# Side-chain swaps in a minibinder for RGS21

The target is Regulator of G protein signaling 21 (RGS21).

Target sequence: IKYCFYRSSSRERMSWMESMDTLLSNKDGLDAFRAFLKSEFSEENIEFWLACEDFKKTKSAAKIASKAQRIYSEFIQADAAQEINIDFNTRDRIMQAISKPTLNCFDDAQKLIYNLMVKDSFPRFLKSEAYKELVNKELKRSQKRWLPFL

Starting binder sequence: GMTLEELEIKLDPLKFVLKLLIKYYGQAQRAFVKVMKKYEENKGDEELSKKYAETLGDIVEYMKEASKDIKETEEEIEKTKKEIEEAKAAQ

Structure prediction before any mutation:
């Protein structure tokens, strides 16, 4: 009974193909996608997205400003170490908001980057060896109890 | 809805998942045969035969769930193929 629980359902695996949300909500899926983006020199996109998710969970008003400034300096500022590719208007709105940031100040940029990944990186990921290894690992996990008998 | 390109991108990953499911289902069938032989050879050892019986039960449950997964994946592939044909006809 409990062995079926260790195996990801086919439903979960199929949903990875239909939704990047589902992929990103699974630790193994997220790790595989991050590694894939790193191999394509575009990991700033997923790292920015993750930083924004963490930022929106900030409960301390005192910490909102410092966390927002860190995201700005790392991902938004011109020549930032992990500068993301967003349009001038979106970048400008963040720049104007950063002195008194709100929890939603990166939401537009986060959505743009998510959509970029959905349209560009995600289709390539689904055809990659990283994806195939992920699926194989998930399906193989359920066989541990009888694998020695093969 | 989904564009023709999006539908076609979805199809190959589904076929890959199906191929692996069928492969591992076959491995479970082979394991079942091997464990059944060990169970029968060790009926005189109550502890060991109990462990093999439990393993046989595990394999049967896996095969039940894998069969369901195979069916659902086949259905999704056929649905996707039908949507691709409909999208082509609409062009």
């Amino acid at each position: 009974i409990k062995y079926c629980f260790y195996r990801s359902s086919s439903r979960e695996r199929m949903s990875w193909m239909e939704s990047m949300d589902t992929l990103l909500s699974n630790k193994d899926g997220l790790d595989a996608f991050r590694a894939f983006l790193k191999s394509e020199f575009s990991e700033e996109n997923i790292e920015f997205w993750l930083a924004c998710e963490d930022f929106k969970k900030t409960k301390s008003a005192a910490k909102i400003a410092s966390k927002a400034q860190r995201i700005y300096s790392e991902f938004i500022q011109a020549d930032a170490a992990q500068e993301i590719n967003i349009d001038f208007n979106t970048r400008d709105r963040i720049m104007q908001a950063i002195s008194k940031p709100t929890l939603n100040c990166f939401d537009d940029a986060q959505k743009l980057i998510y959509n970029l990944m959905v349209k560009d990186s995600f289709p390539r990921f689904l055809k990659s060896e990283a994806y195939k290894e992920l699926v194989n690992k998930e399906l193989k996990r359920s066989q541990k109890r009888w694998l020695p008998f093969l | 809805g989904m564009t023709l390109e999006e539908l076609e991108i979805k199809l190959d990953p589904l076929k890959f998942v199906l191929k692996l499911l069928i492969k591992y289902y076959g491995q479970a069938q082979r394991a079942f045969v091997k464990v059944m032989k060990k169970y029968e050879e060790n009926k005189g050892d109550e502890e060991l035969s109990k462990k093999y019986a439990e393993t046989l039960g595990d394999i049967v449950e896996y095969m039940k769930e894998a069969s369901k997964d195979i069916k659902e994946t086949e259905e999704e592939i056929e649905k996707t193929k039908k949507e691709i044909e409909e999208a082509k006809a609409a062009q």

All structures and binding outcomes described here come from computation, not from measurement.

## Step 1: I9Y/K34V/E65D

The binder swaps I9Y/K34V/E65D are predicted to be tolerated, with no real gain. Y9 keeps its contact with target P123 and also reaches K127, while D65 forms a salt bridge with target R7. V34, however, cannot make the lysine's hydrogen bond to the backbone of target L150. Gains and losses may cancel, and the starting design remains the parent sequence.

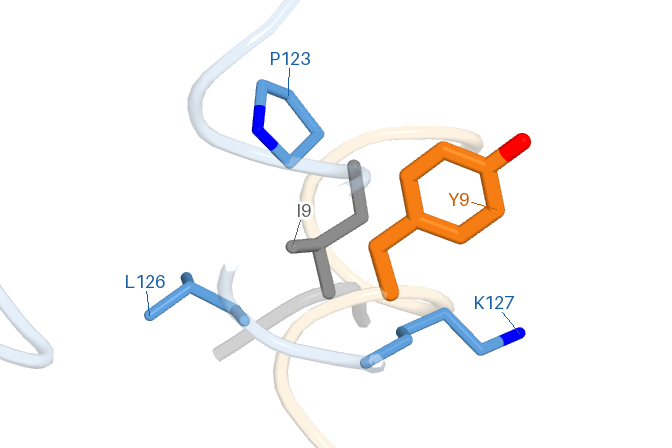
I9Y near target P123, L126 and K127, with the old side chain gray, the new one orange and target residues blue. The close-ups each come from a single predicted structure, whose polar contacts are dashed; only those that persist from model to model count as bonds in the text.

## Step 2: T55V/A66T

T55V/A66T gives a better predicted binder. Both swaps lie in the binder's second helix. T55 only grazes target W146 and F149, whereas valine, similar in shape but nonpolar, settles against both rings. T66 adds a hydroxyl that hydrogen-bonds to target R7. Either could account for the gain, and both enter the parent sequence.

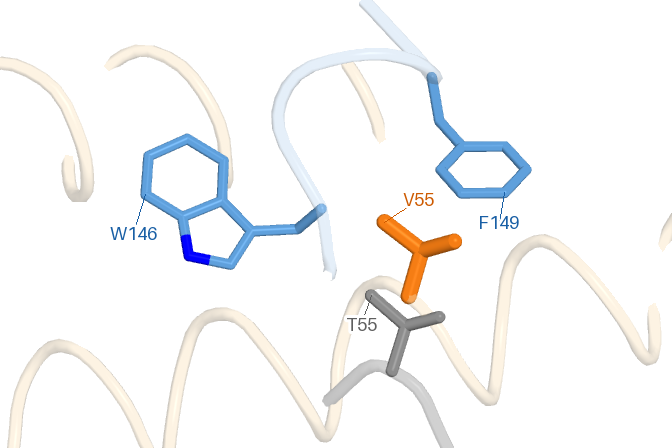
T55V beside target W146 and F149.

## Step 3: Y24I/Y62E

Computed binding goes down with Y24I/Y62E. In the first helix, I24 still touches target L139 but loses the tyrosine's contact with K140 and hydrogen bond to N136. E62 hydrogen-bonds to target S142 and stays against W146, but gives up bonds to Q143 and the L139 backbone. Either loss may be responsible, and the pair is dropped.

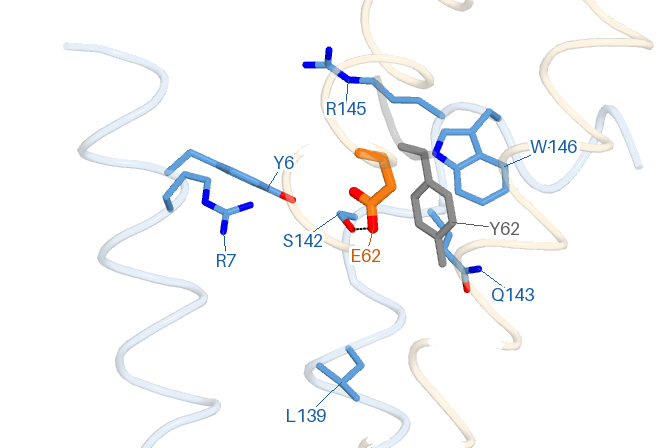
Y62E among target residues including L139, S142, Q143 and W146.

## Step 4: L14F

L14F is predicted to impair binding. Leucine rests against target M17, and phenylalanine reaches M14 as well, so the immediate contacts do not explain the decline. The ring may be an awkward fit, and leucine stays.

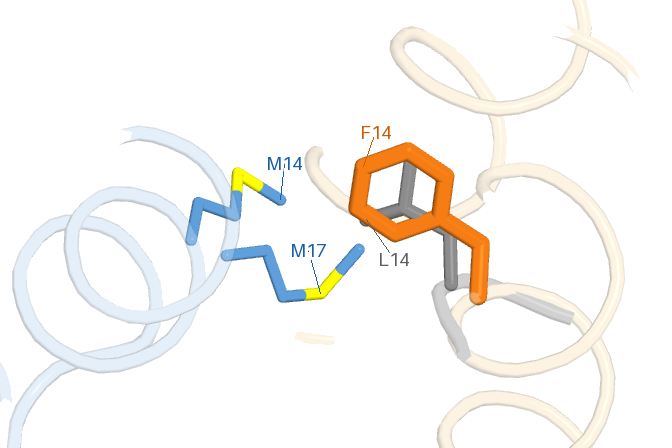
L14F next to target M14 and M17.

## Step 5: F16Y/E83Q

With F16Y/E83Q, predicted affinity holds about level. Either ring at position 16 lies along target K132, so the added hydroxyl seems to matter little. Position 83 has no stable contact with the target before or after. The parent sequence is unchanged.

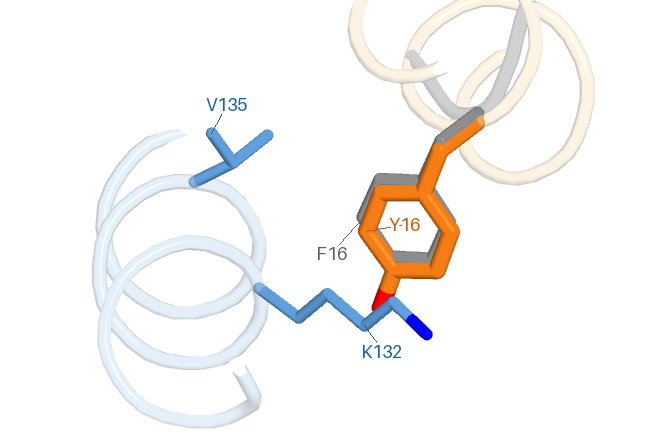
F16Y alongside target K132 and V135.

## Step 6: K10R/L20M

K10R/L20M is predicted to be tolerated, but brings no advantage and is not kept. Arginine preserves the salt bridge to target E18, though not the contact with M17. M20 sits more loosely than leucine against target N136 and L139, apparently at little cost.

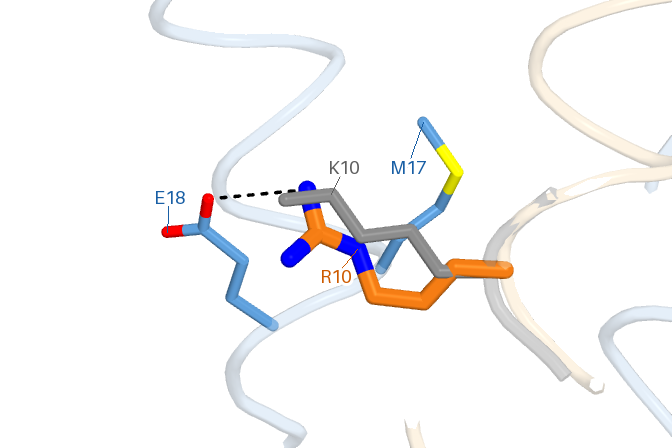
K10R near target M17 and E18.

## Step 7: L21S/T66Y/E76H

Predicted affinity falls with L21S/T66Y/E76H. The small, polar S21 nearly loses touch with target L139. Y66 trades the hydrogen bond to target R7 for one to the L139 backbone, and H76 loses the glutamate's contact with target M14. Poorer nonpolar contact is a plausible cause, but the swaps cannot be judged separately. None is retained.

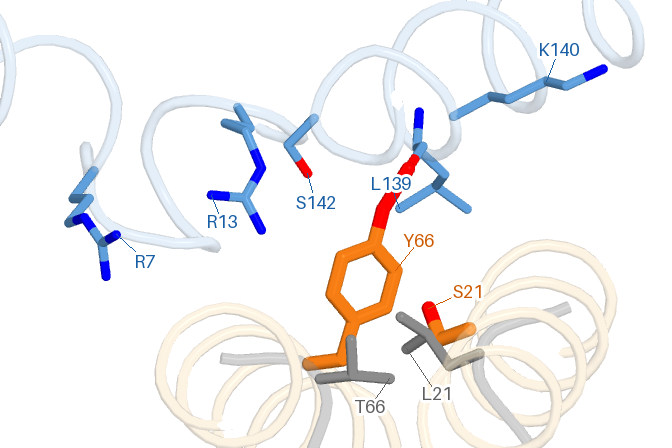
T66Y and L21S, with target residues including R7 and L139.

## Step 8: A28L

A28L is predicted to be severely damaging and is discarded. Alanine's methyl group, on the first helix, sits against target W146. With leucine, the complex can no longer be modelled reliably, so its contacts are unknown. The likely reason is that a larger side chain has no room here.

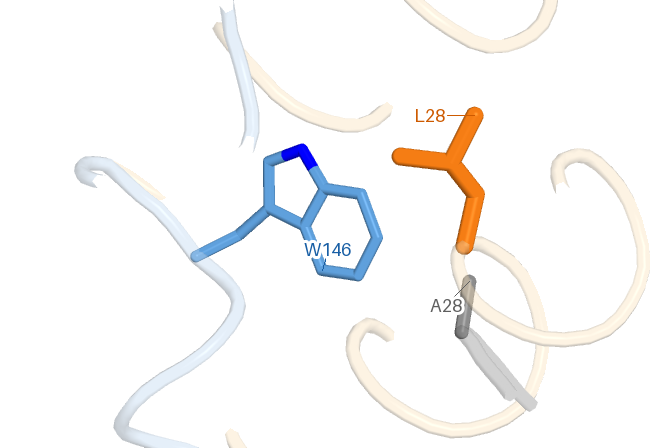
A28L beside target W146.

## Step 9: V55R/E72Q

V55R/E72Q makes a poorer predicted binder. R55 still meets target F149 but loses W146, and it puts a charge beside an aromatic patch that probably suits valine better. Q72 exchanges a hydrogen bond to target S10 for contact with R11, which may also contribute. The parent sequence stands.

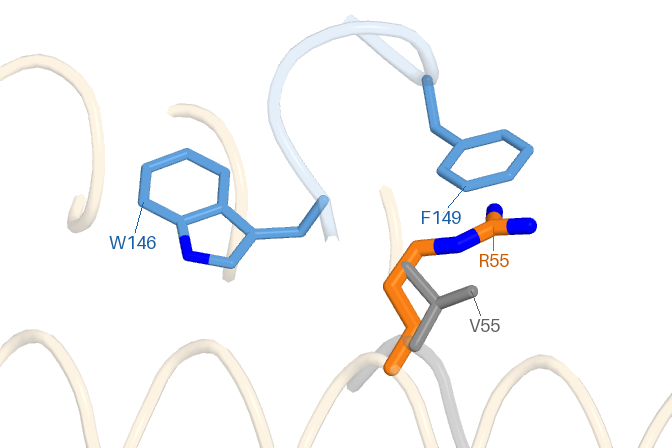
V55R near target W146 and F149.

## Step 10: K38L/E65M/E72D

Computed binding hardly moves with K38L/E65M/E72D. L38 leans on target F149 instead of hydrogen-bonding to the L150 backbone. M65 loses a salt bridge to target R145, and the shorter D72 loses the hydrogen bond to S10. New contacts from binder V35 and Y52 to target F149 may compensate. The swaps are not carried forward.

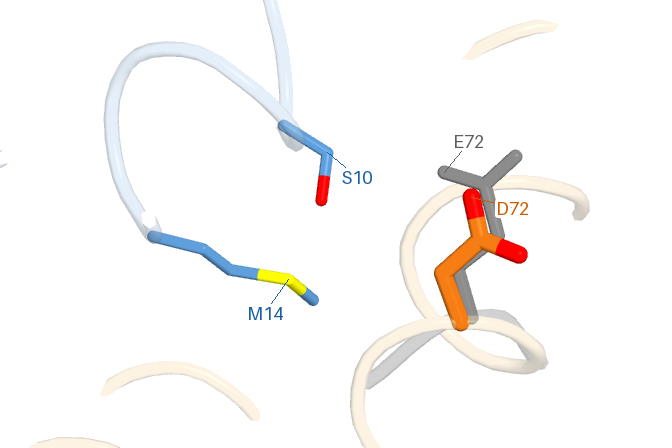
E72D near target S10 and M14.

## Step 11: E76M

Computed binding goes down with E76M. Methionine keeps the contact with target M14 and removes a negative charge near target E18, which might seem helpful. Binder E72 loses its hydrogen bond to target S10, but that loss was tolerated in step 10, so the contacts offer no clear explanation. Glutamate stays.

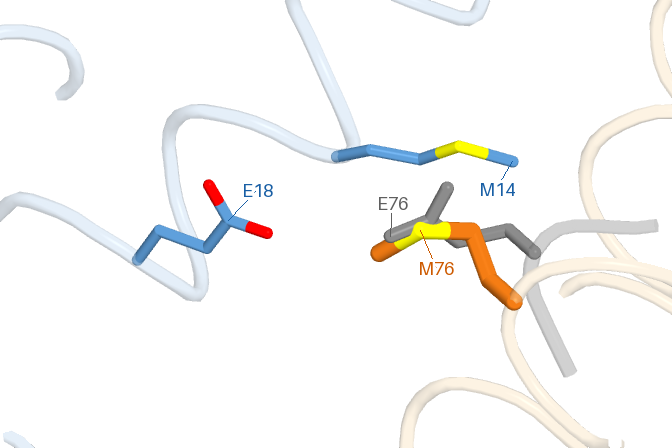
E76M next to target M14 and E18.

## Step 12: E83Q

On its own, E83Q leaves predicted affinity essentially unchanged. Neither side chain engages the target, so this charge appears unimportant to the interface. The parent sequence keeps E83.

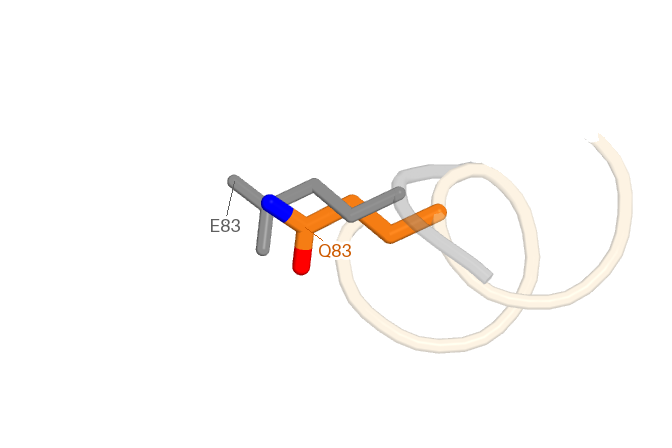
E83Q, with no target residue close enough to be drawn.

## Step 13: Y24L

Y24L is predicted to improve binding and joins the parent sequence. Leucine gives up the hydrogen bond to target N136 but stays against L139 and K140, suggesting that nonpolar fit matters more here than that bond. Isoleucine in step 3 did not reach target K140, although Y62E clouds that comparison.

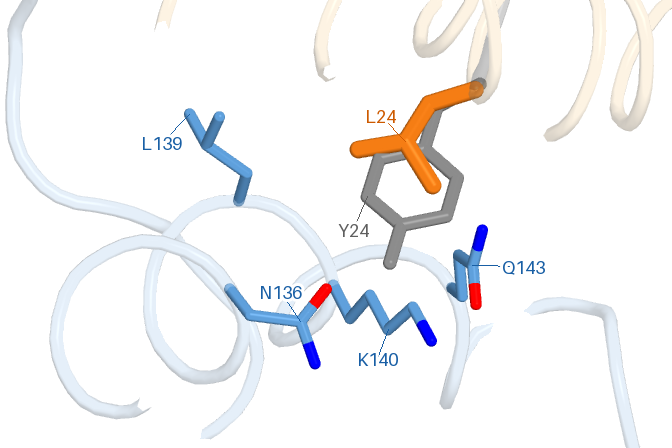
Y24L among target N136, L139, K140 and Q143.

## Step 14: F16Y/V17E/Y62D

Predicted affinity rises with F16Y/V17E/Y62D. Y16 touches target K132 and V135 just as phenylalanine does. E17 stays against target V135, reaches L139 and forms a salt bridge with R13. D62 replaces the tyrosine's broad contact with salt bridges to target R7 and R145 and hydrogen bonds to S142 and W146. The longer E62 of step 3 formed neither bridge.

Since F16Y looked neutral in step 5, the new acids probably supply the gain, though their shares are unknown. All three swaps are carried forward.

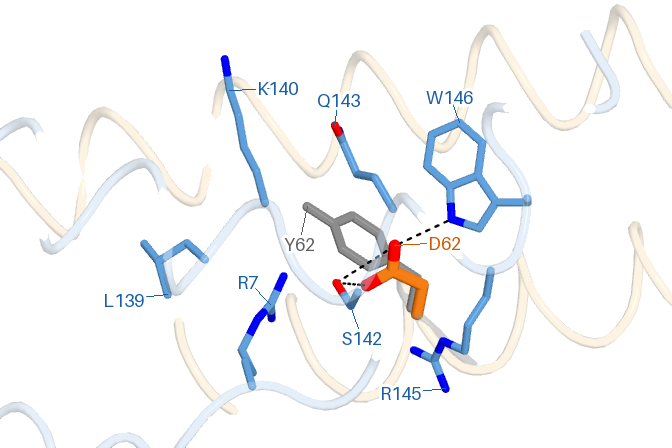
Y62D with target residues including R7, S142, R145 and W146.

## Step 15: L20F/A31Y/D62A

L20F/A31Y/D62A gives a much poorer predicted binder and is dropped. F20 loses target V135 and picks up K140, while Y31 adds target L147 to its contacts with W146 and L150. A62 still touches target W146 but forfeits the aspartate's salt bridges and hydrogen bonds. That loss is a likely cause, though the bulky new rings may share the blame.

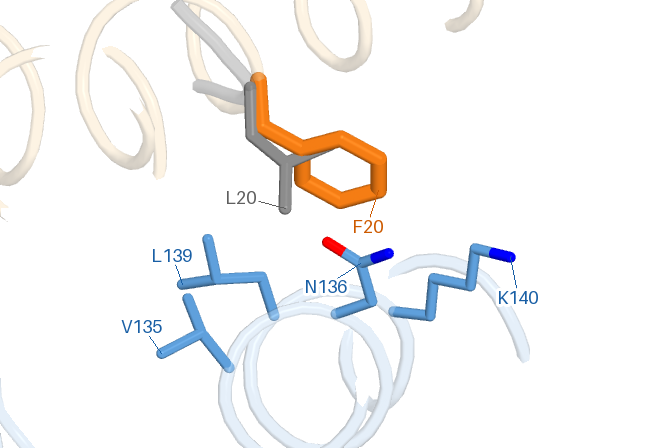
L20F among target V135, N136, L139 and K140.

## Step 16: P13N/K38R

P13N/K38R is predicted to be advantageous. N13 keeps proline's contacts with target M17 and Y131 and adds a hydrogen bond to the L126 backbone. Removing proline may also let the first helix form more regularly. R38 retains the hydrogen bond to the backbone of target F149, and lies against L150 instead of bonding to it. Binder D12 also gains a salt bridge to target K132. Neither swap can be credited alone, and both enter the parent sequence.

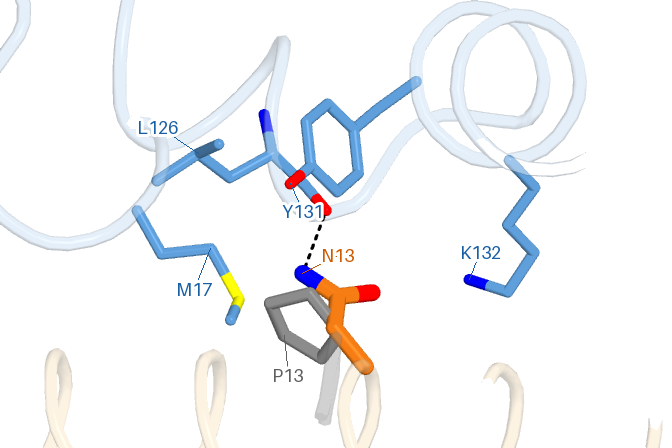
P13N near target M17, L126, Y131 and K132.

## Step 17: I9M/Y16S/D62Q

Computed binding goes down sharply with I9M/Y16S/D62Q. M9 meets target L126 and K127 as isoleucine does, but S16 is too short to stay on target K132. The neutral Q62 touches target S142, Q143 and W146 without the aspartate's salt bridges or hydrogen bonds. This echoes step 15, although losing the ring at position 16 may matter too. The swaps are discarded.

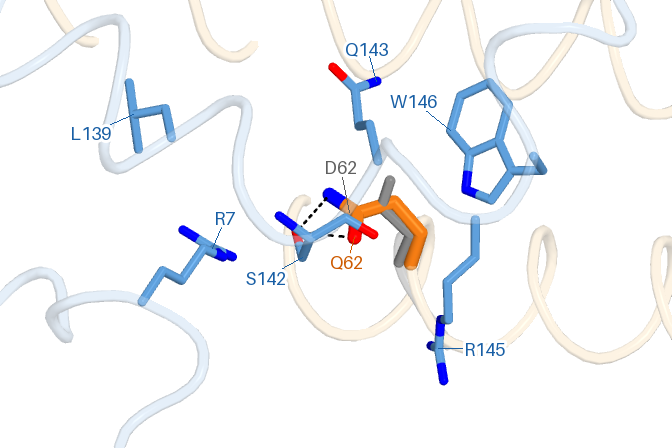
D62Q with target residues including R7, S142, Q143, R145 and W146.

## What the predictions favor

The best design comes from step 16 and carries P13N/F16Y/V17E/Y24L/K38R/T55V/Y62D/A66T. It is a far better predicted binder than the starting design, with a confidently modelled interface.

Final binder sequence: GMTLEELEIKLDNLKYELKLLIKLYGQAQRAFVKVMKRYEENKGDEELSKKYAEVLGDIVEDMKETSKDIKETEEEIEKTKKEIEEAKAAQ

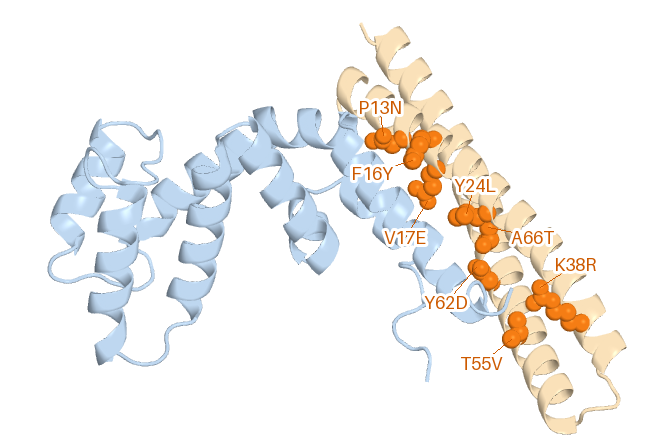
The final complex, with the target pale blue, the binder pale orange and side chains that differ from the start as orange spheres.

Along the binder's first helix, the predictions favor moderately sized nonpolar side chains: L14 against target M14 and M17, and L20, L21 and L24 around target L139. The better designs also have an aromatic ring at position 16 against target K132, and N13 bonded to the backbone of target L126. Target W146 and F149 are best met by compact nonpolar residues, as with binder A28, A31, V55 and I59.

The target's basic patch favors acids. Binder D62 pairs with target R7 and R145, while E17 and D69 pair with target R13, and the hydroxyl of binder T66 adds a bond to target R7. Most of these preferences rest on grouped swaps or untested positions.

The single swaps argue most directly against leucine at binder position 28, phenylalanine at 14 and methionine at 76, despite the like charge that E76 faces. Grouped swaps also caution against arginine at 55, serine at 16 or 21, and giving up the aspartate at 62.